Shaping a nanobody against a Streptomycetaceae monooxygenase

This site poses a mixed chemical problem: a binder must cover a partly greasy helical surface while accommodating the charged side chains and backbone groups of a neighbouring strand. The target is an antibiotic biosynthesis monooxygenase family protein from Streptomycetaceae. All structures here are computer models, and their binding effects are predicted, not measured.

Target: MNEVQNNGATPLAVVAVFRLKGDAAEFEQLLAEQGELMQADAGFRFGILARSAESPDTYVNIAWWRDSVSYLTVVRSYAFASRAMSGIGRLADTRIDRLAALEPDGTLLPADGAEQGLLELAAFDLPEDADRAGFEQRLSGQAASLAARDDVAQVALARSLVRPGGYTALSWRTADGPAADDWPAWAAGQETGRYRVVSVVAPVAV

Starting nanobody: QVQLVESGGGLVQAGGSLRLSCAASGSIDGALIMGWYRQAPGKQRELVAAITSGGVTIYADSVKGRFTLSRDNAKNTVYLQMNSLKPEDTAVYYCNVLYDSSYWGQGTQVTVSS

Co-folded model of the target and the binder:
Amino acid sequence: MNEVQNNGATPLAVVAVFRLKGDAAEFEQLLAEQGELMQADAGFRFGILARSAESPDTYVNIAWWRDSVSYLTVVRSYAFASRAMSGIGRLADTRIDRLAALEPDGTLLPADGAEQGLLELAAFDLPEDADRAGFEQRLSGQAASLAARDDVAQVALARSLVRPGGYTALSWRTADGPAADDWPAWAAGQETGRYRVVSVVAPVAV
Amino acid sequence: QVQLVESGGGLVQAGGSLRLSCAASGSIDGALIMGWYRQAPGKQRELVAAITSGGVTIYADSVKGRFTLSRDNAKNTVYLQMNSLKPEDTAVYYCNVLYDSSYWGQGTQVTVSS
């Protein structure tokens, strides 16, 4: 096979959830250095490191990529993998998800300034026999209701590329008020988290 | 859902050798990273050796030249050959495989007596 078709041309957000077991300042410094490696790649779009408001040992790192090929090129490199495994892997347990926008023309990127607010993540996992189209329609309706609120800057809906029947909602709040559970009980199995951004990584200008 | 089962640990005298095995319940061809960590009592766990899906290998400085990581995709198994063992290598060794989620084995004890 002399040429690989780029079936990974779809933009994605890579969400890494960390459960910290070591020094937070060392962890945050290692993640900032990881961000420097990511921002050098032309396919890198944006990145954040955020810390849970409810559980200070929990962090989320989100990196937005042009495509899967760009993401894989970086994470397979020695510099990235060495730091990830020997530094970050020592300090935290990691779980990684890959998300694509639910809407064909949608974006998961935060709008300008949204990252200055509070990030809420809500993960949903449908059983194999569930009505996915019906669920997606209800999820989109709830997202539209949330996006109409004055204290919500943005809501983006994603399908998981790695969890069958998995979905994630990314909601950006505009203020430090206590987060409300805005997702109805019909989304059983829902896991939610509220995060304050501690660092941002912008792409390097081309 | 992937389960990892480690084997091959035990008691060995300094200068000896052990081979750790990690058998995965699913294919390891799709893994982004696979390898081994270790944790001694009262210490943080540390990377021992890892290999990426692109073939890049990483070894902790303390084990370079003594330990060799390998894999057998047909058996869905990752191996750690540990030679010239030292008492400082005493720890619980954990297999780690990162597909699109990170999976951990339950650990296997390695004890190196002087």
């Amino acid at each position: 096979m002399n040429e690989v078709q780029n079936n990974g041309a779809t933009p994605l957000a890579v969400v890494a959830v960390f459960r910290l077991k070591g020094d937070a300042a060392e962890f945050e410094q290692l993640l900032a250095e990881q961000g420097e490696l990511m921002q050098a790649d032309a396919g890198f779009r944006f990145g954040i490191l955020a810390r849970s408001a409810e559980s200070p040992d929990t962090y989320v790192n989100i990196a937005w990529w042009r495509d899967s090929v760009s993401y894989l090129t970086v994470v397979r490199s020695y510099a990235f993998a060495s730091r990830a495994m020997s530094g970050i892997g020592r300090l935290a347990d990691t779980r990684i998800d890959r998300l694509a926008a639910l809407e064909p023309d949608g974006t998961l990127l935060p709008a300008d300034g949204a990252e200055q607010g509070l990030l809420e993540l809500a993960a949903f996992d449908l059983p194999e026999d569930a009505d996915r189209a019906g669920f997606e329609q209800r999820l989109s309706g709830q997202a539209a209701s949330l996006a109409a609120r004055d204290d919500v800057a943005q809501v983006a809906l994603a399908r998981s590329l790695v969890r069958p029947g998995g979905y994630t909602a990314l909601s950006w709040r505009t203020a430090d008020g206590p987060a409300a559970d805005d997702w109805p009980a019909w989304a059983a199995g829902q896991e939610t988290g509220r995060y304050r951004v501690v660092s941002v990584v912008a792409p390097v200008a081309v | 859902q992937v389960q990892l089962v480690e084997s091959g640990g035990g008691l060995v005298q300094a200068g000896g050798s052990l081979r750790l095995s990690c058998a995965a319940s699913g294919s390891i061809d799709g893994a982004l990273i696979m390898g081994w960590y270790r944790q001694a009592p009262g210490k943080q766990r540390e990377l021992v050796a890892a290999i990426t899906s692109g073939g890049v290998t990483i070894y902790a400085d303390s084990v370079k030249g003594r330990f060799t990581l390998s894999r057998d995709n047909a058996k869905n198994t990752v191996y750690l050959q540990m030679n010239s063992l030292k008492p400082e290598d005493t720890a619980v060794y954990y297999c780690n495989v990162l597909y699109d989620s990170s999976y951990w084995g339950q650990g296997t004890q390695v004890t190196v007596s002087s």

Numbering is sequential along each chain, with no antibody scheme. Each candidate carries mutations in the nanobody and is compared with the parent, the best design so far.

1. How do p.Asp100Ile and p.Ser102His affect the bound state? In CDR3, Asp100 rests on target Val162 and Ser102 grazes target Thr94. The complex is predicted to be destabilised, so the parent stays. Ile100 keeps Val162 and adds a backbone hydrogen bond to target Ile96, while His102 packs on Thr94. These gains leave the result unexplained.

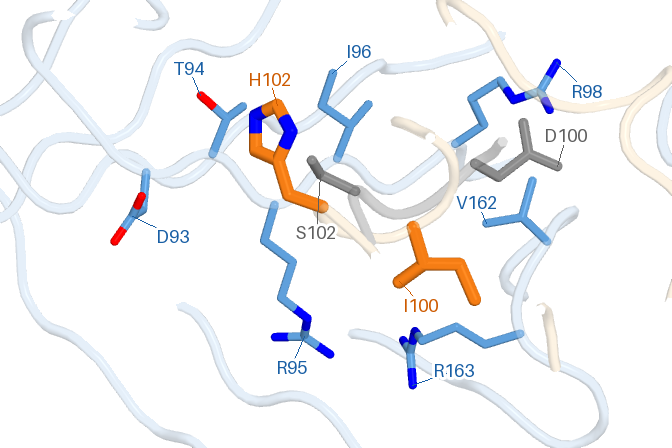
p.Asp100Ile and p.Ser102His near target Thr94, Ile96 and Val162, with old side chains gray, new ones orange and target residues blue. Dashes in these pictures mark polar contacts in a single prediction; a bond that most other predictions lack is treated as absent in the text.

2. How do p.Thr57Ile and p.Ser102Thr rate? Thr57 in CDR2 only brushes target Tyr78, as Ser102 does Thr94. They are most likely beneficial in the model, and both are carried forward. Ile57 remains peripheral, but Thr102 packs on target Asp93 and hydrogen-bonds to Thr94's backbone through both main chain and side chain. Binder Trp104 also bonds to Asp93. Threonine's branched, strand-friendly shape may help align the chains.

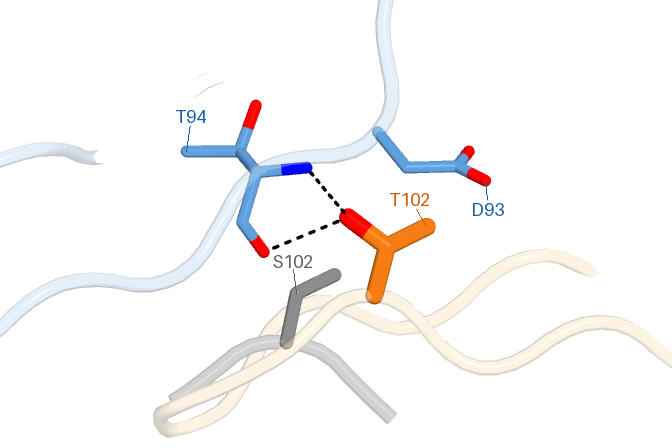
p.Ser102Thr beside target Asp93 and Thr94.

3. Are p.Ala50Leu and p.Thr52Leu gain-of-affinity mutations? In CDR2, Ala50 sits against target Met85, and Thr52 skims target Arg76 and Ala81. No, predicted affinity falls sharply, and both are dropped. No reliable binding geometry emerges; two leucines may crowd the helical surface.

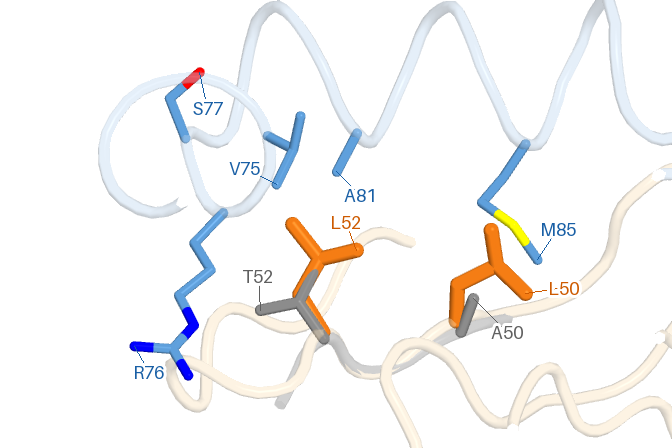
p.Ala50Leu and p.Thr52Leu, laid onto the earlier design's pose, near target Arg76, Ala81 and Met85.

4. What is the binding outcome of p.Ile33Pro and p.Ile58Leu? Ile33 in CDR1 touches target Met85, while Ile58 in CDR2 spans target Tyr78, Ala81 and Ser82. Computed binding is severely impaired, and the parent stands. The model cannot place this candidate with confidence. Proline may distort the backbone, or leucine's different branching may spoil the fit.

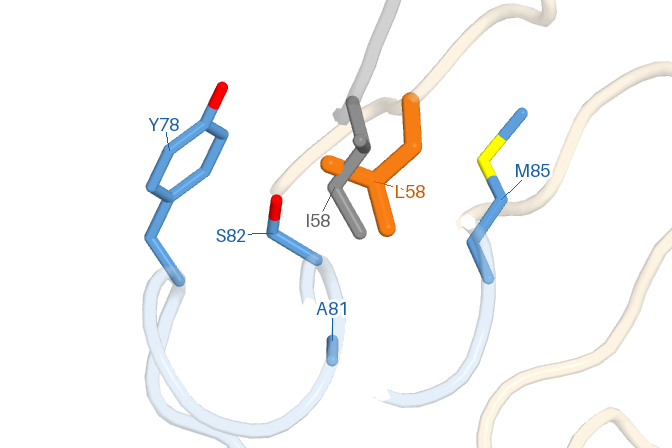
p.Ile58Leu with target Tyr78, Ala81, Ser82 and Met85.

5. What do p.Tyr99Ile and p.Asp100Glu do to the bound state? In CDR3, Tyr99 has no lasting target contact, and in this parent Asp100 shares a backbone hydrogen bond with target Ile96. The modelled complex is stabilised, making this the new parent. Ile99 still finds no steady partner and Glu100 keeps the same bond, so the contacts do not explain the gain.

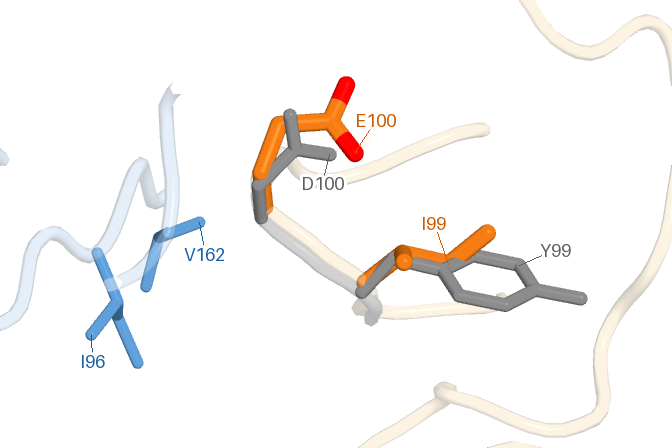
p.Tyr99Ile and p.Asp100Glu near target Ile96 and Val162.

6. How should p.Leu98Val and p.Thr102Tyr be rated? Leu98 in CDR3 lies on target Thr94 and Ile96, and Thr102 engages target Asp93 and Thr94. They are predicted to be very harmful and are discarded. The shorter Val98 touches target Met85 instead. Tyr102 reaches Met85 too and keeps its main-chain bond, but the side-chain bond to Thr94 disappears, as does binder Trp104's bond to Asp93. A new salt bridge from binder Arg45 to Asp93 apparently cannot compensate.

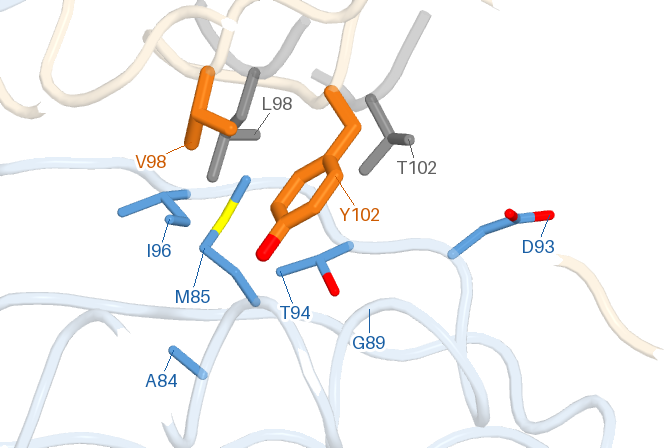
p.Leu98Val and p.Thr102Tyr among target Met85, Asp93, Thr94 and Ile96.

7. Do p.Val56Met and p.Leu98Tyr raise affinity? Val56 in CDR2 leans on target Tyr78, and Leu98 on target Thr94 and Ile96. No, expected affinity drops steeply, and neither is kept. The docking becomes uncertain, perhaps because the larger side chains do not fit.

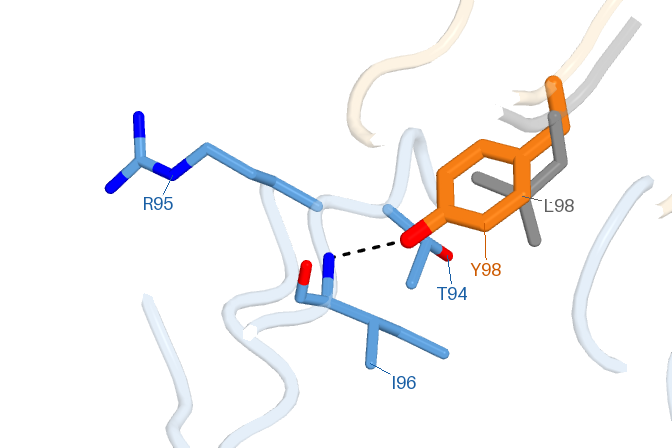
p.Leu98Tyr beside target Thr94, Arg95 and Ile96.

8. How does binding respond to p.Thr52Ile and p.Ile57Val? Thr52 lightly touches target Arg76 and Ala81, and Ile57 target Tyr78. Predicted binding is impaired, leaving the parent in place. Ile52 packs on Ala81, and Val57 stays marginal. Losing threonine's hydroxyl near a charged arginine may cost more than the packing returns.

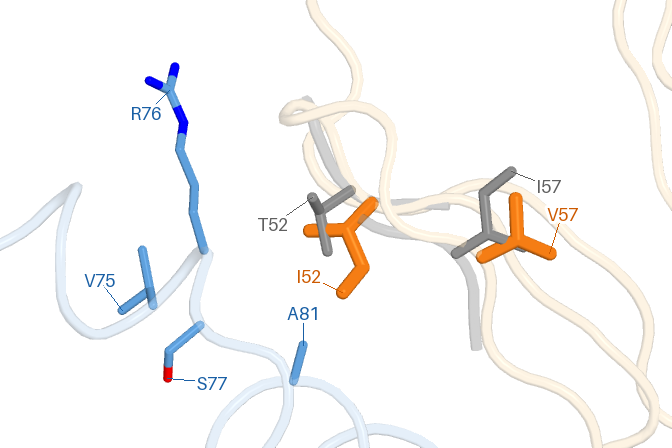
p.Thr52Ile and p.Ile57Val near target Arg76 and Ala81.

9. What impact do p.Ile58Thr and p.Ser101Ala have on the bound state? Ile58 covers target Tyr78, Ala81 and Ser82, while Ser101 in CDR3 grazes target Thr94 and Arg95. The computed complex is destabilised, so the pair is set aside. Ala101 settles on Arg95 and the Arg45 salt bridge appears again, but Thr58 makes only glancing contacts and binder Tyr37 loses its packing on target Met85. Thinner hydrophobic cover over the helix is the likely cost.

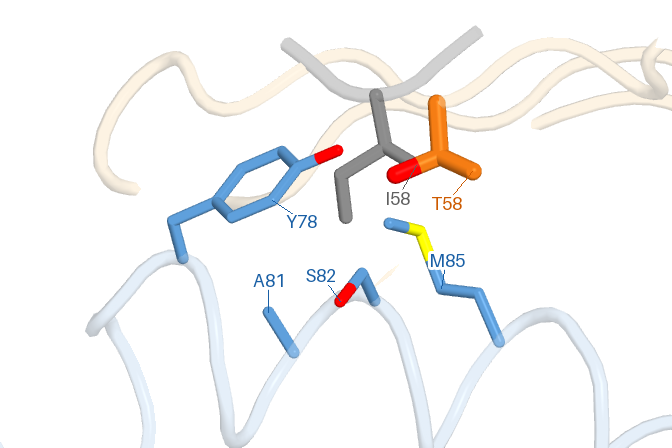
p.Ile58Thr facing target Tyr78, Ala81, Ser82 and Met85.

10. How do p.Ile33Tyr and p.Ser101Ala rate together? Ile33 contacts target Met85, and Ser101 skims target Thr94 and Arg95. They are predicted to be highly beneficial, and both enter the parent. Tyr33 spreads across target Ala81, Ala84 and Met85 and hydrogen-bonds to the backbone of target Val75. Binder Leu32 now packs on Val75, Thr52 on target Arg76, and Ala101 on Arg95. A broad ring tipped with a hydroxyl plausibly suits this surface, though neither mutation is tested alone.

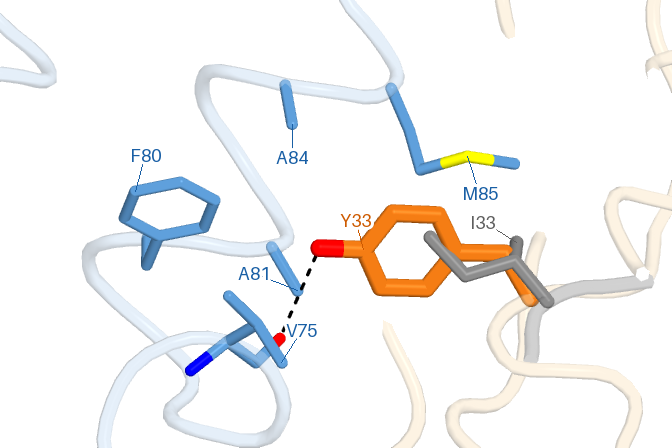
p.Ile33Tyr with target Val75, Ala81, Ala84 and Met85.

11. Is affinity gained with p.Tyr33Asn and p.Ile58Arg? Tyr33 links target Val75, Ala81, Ala84 and Met85, and Ile58 covers target Tyr78, Ala81 and Ser82. No, modelled affinity is much lower, and the parent is retained. Asn33 keeps only Met85, and Arg58 only Ser82, albeit with a hydrogen bond. Binder Leu32 and Thr52 lose their packing too. Polar replacements probably cover this greasy patch poorly.

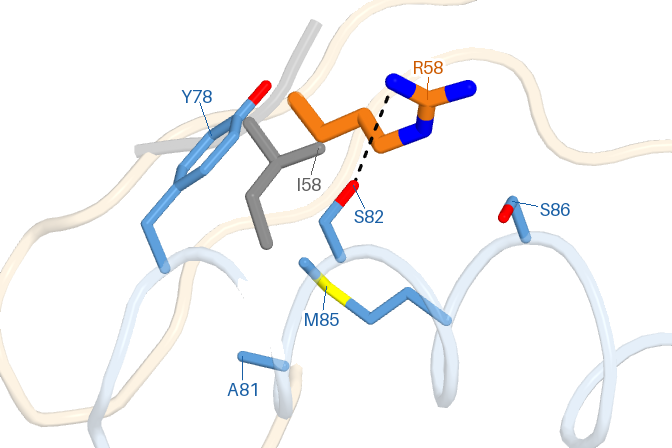
p.Ile58Arg near target Tyr78, Ala81 and Ser82.

12. What binding outcome follows p.Leu32Trp and p.Ile57Leu? Leu32 in CDR1 rests on target Val75, and Ile57 brushes target Tyr78. Binding is expected to be impaired, so neither stays. Leu57 remains peripheral. Trp32 adds target Tyr71 and Leu72, but binder Tyr33 loses its hydrogen bond, Thr52 its Arg76 packing and Leu98 its Thr94 packing. The bulky indole may displace its neighbours.

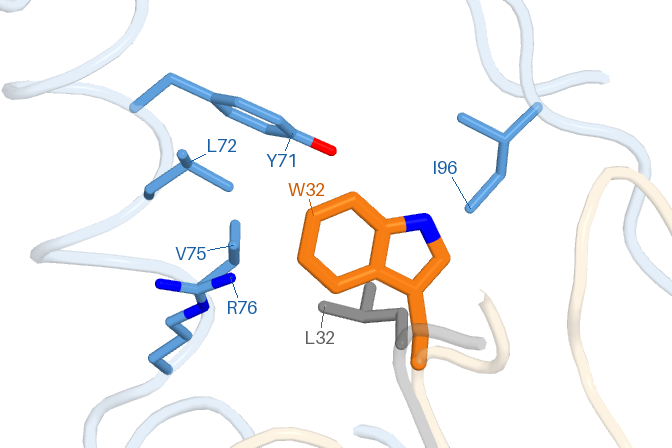
p.Leu32Trp against target Tyr71, Leu72 and Val75.

13. How does the bound state fare with p.Tyr33His and p.Ala50Ile? Both original residues touch target Met85, and Tyr33 also reaches target Val75, Ala81 and Ala84. The predicted complex is greatly destabilised, and the parent holds. His33 retains only Met85, Ile50 has no stable contact, and binder Leu32, Tyr37 and Thr52 lose packing. Histidine may be too short to reach Val75, and isoleucine too large for alanine's place.

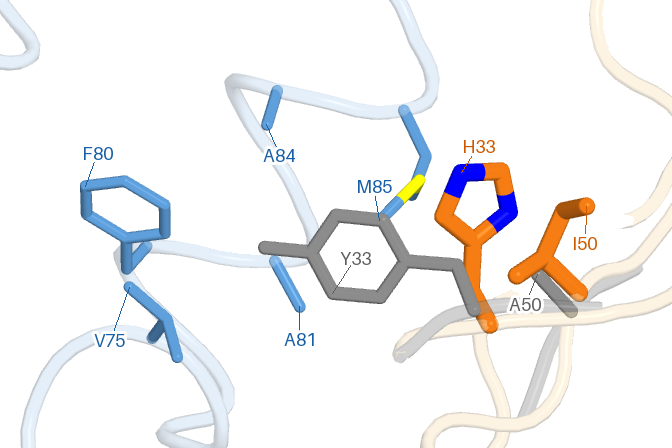
p.Tyr33His and p.Ala50Ile near target Val75, Ala81, Ala84 and Met85.

14. What rating do p.Leu98Ile and p.Ala101Leu earn? Leu98 packs against target Thr94 and Ile96, and Ala101 against target Arg95. They are most likely very harmful, by the model's estimate, and are rejected. Leu101 keeps Arg95, but Ile98 merely grazes target Met85 and Ile96, and binder Thr102 loses its packing on target Asp93. Position 98 seems to need leucine's shape as well as its hydrophobicity.

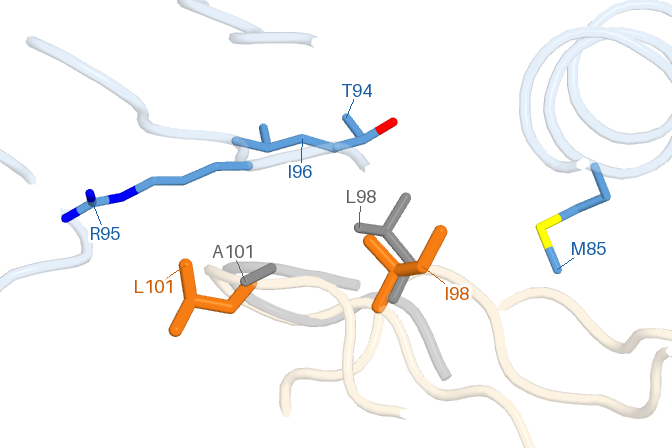
p.Leu98Ile and p.Ala101Leu beside target Met85, Thr94, Arg95 and Ile96.

15. Do p.Thr52Ile and p.Glu100Leu improve affinity? Thr52 packs on target Arg76, and Glu100 bonds to target Ile96 through the backbone. No, they reduce predicted affinity, and the parent remains. Ile52 adds target Ala81 and Leu100 adds target Val162 while keeping the backbone bond, but binder Leu98 loses Thr94. As in candidates 1 and 8, removing polarity at these positions may outweigh extra packing.

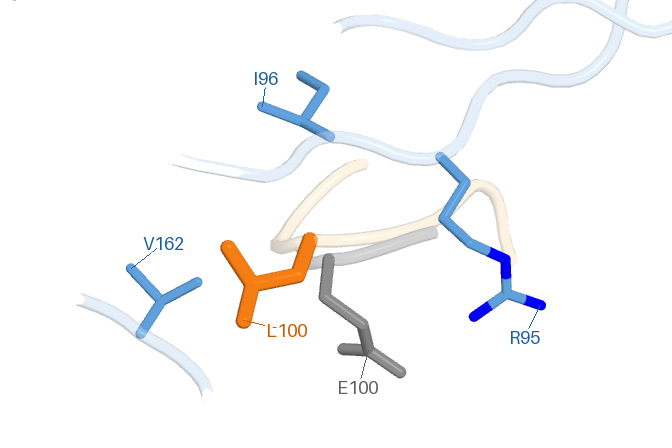
p.Glu100Leu near target Arg95, Ile96 and Val162.

The best design overall is candidate 10, which carries p.Ile33Tyr, p.Thr57Ile, p.Tyr99Ile, p.Asp100Glu, p.Ser101Ala and p.Ser102Thr. It is predicted to bind far better than the starting nanobody, with a confidently modelled interface.

Final nanobody: QVQLVESGGGLVQAGGSLRLSCAASGSIDGALYMGWYRQAPGKQRELVAAITSGGVIIYADSVKGRFTLSRDNAKNTVYLQMNSLKPEDTAVYYCNVLIEATYWGQGTQVTVSS

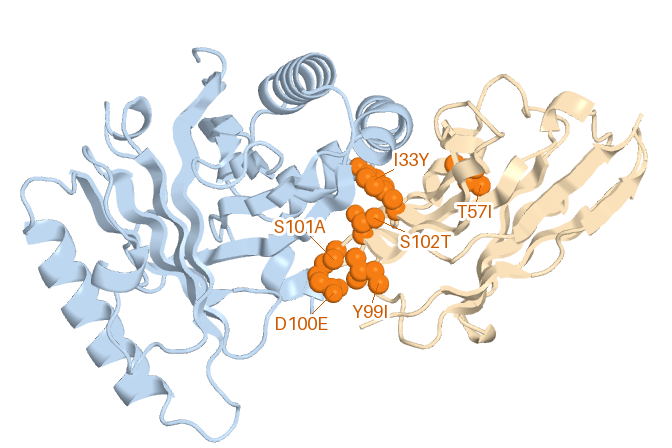
The whole final complex, with the target pale blue, the binder pale orange and side chains that differ from the start shown as orange spheres.

What does this target want from a binder? On the helical surface, the predictions favor tyrosine at binder position 33, covering target Ala81, Ala84 and Met85 while bonding to Val75's backbone. Framework Tyr37 and Leu47 and a small Ala50 also surround Met85. Medium-sized hydrophobic residues suit positions 32, 56 and 58, with polar Thr52 and Ser53 facing target Arg76.

Along the target strand from Asp93 to Ile96, they favor leucine at 98, glutamate at 100, alanine at 101 and threonine at 102, combining close packing with backbone hydrogen bonds.

They disfavor extra bulk at 32 and 50, polar residues at 58, greasy ones at 52 and 100, and every replacement tried for Leu98 or Tyr33. Because the mutations come in pairs, each single-position preference remains an inference.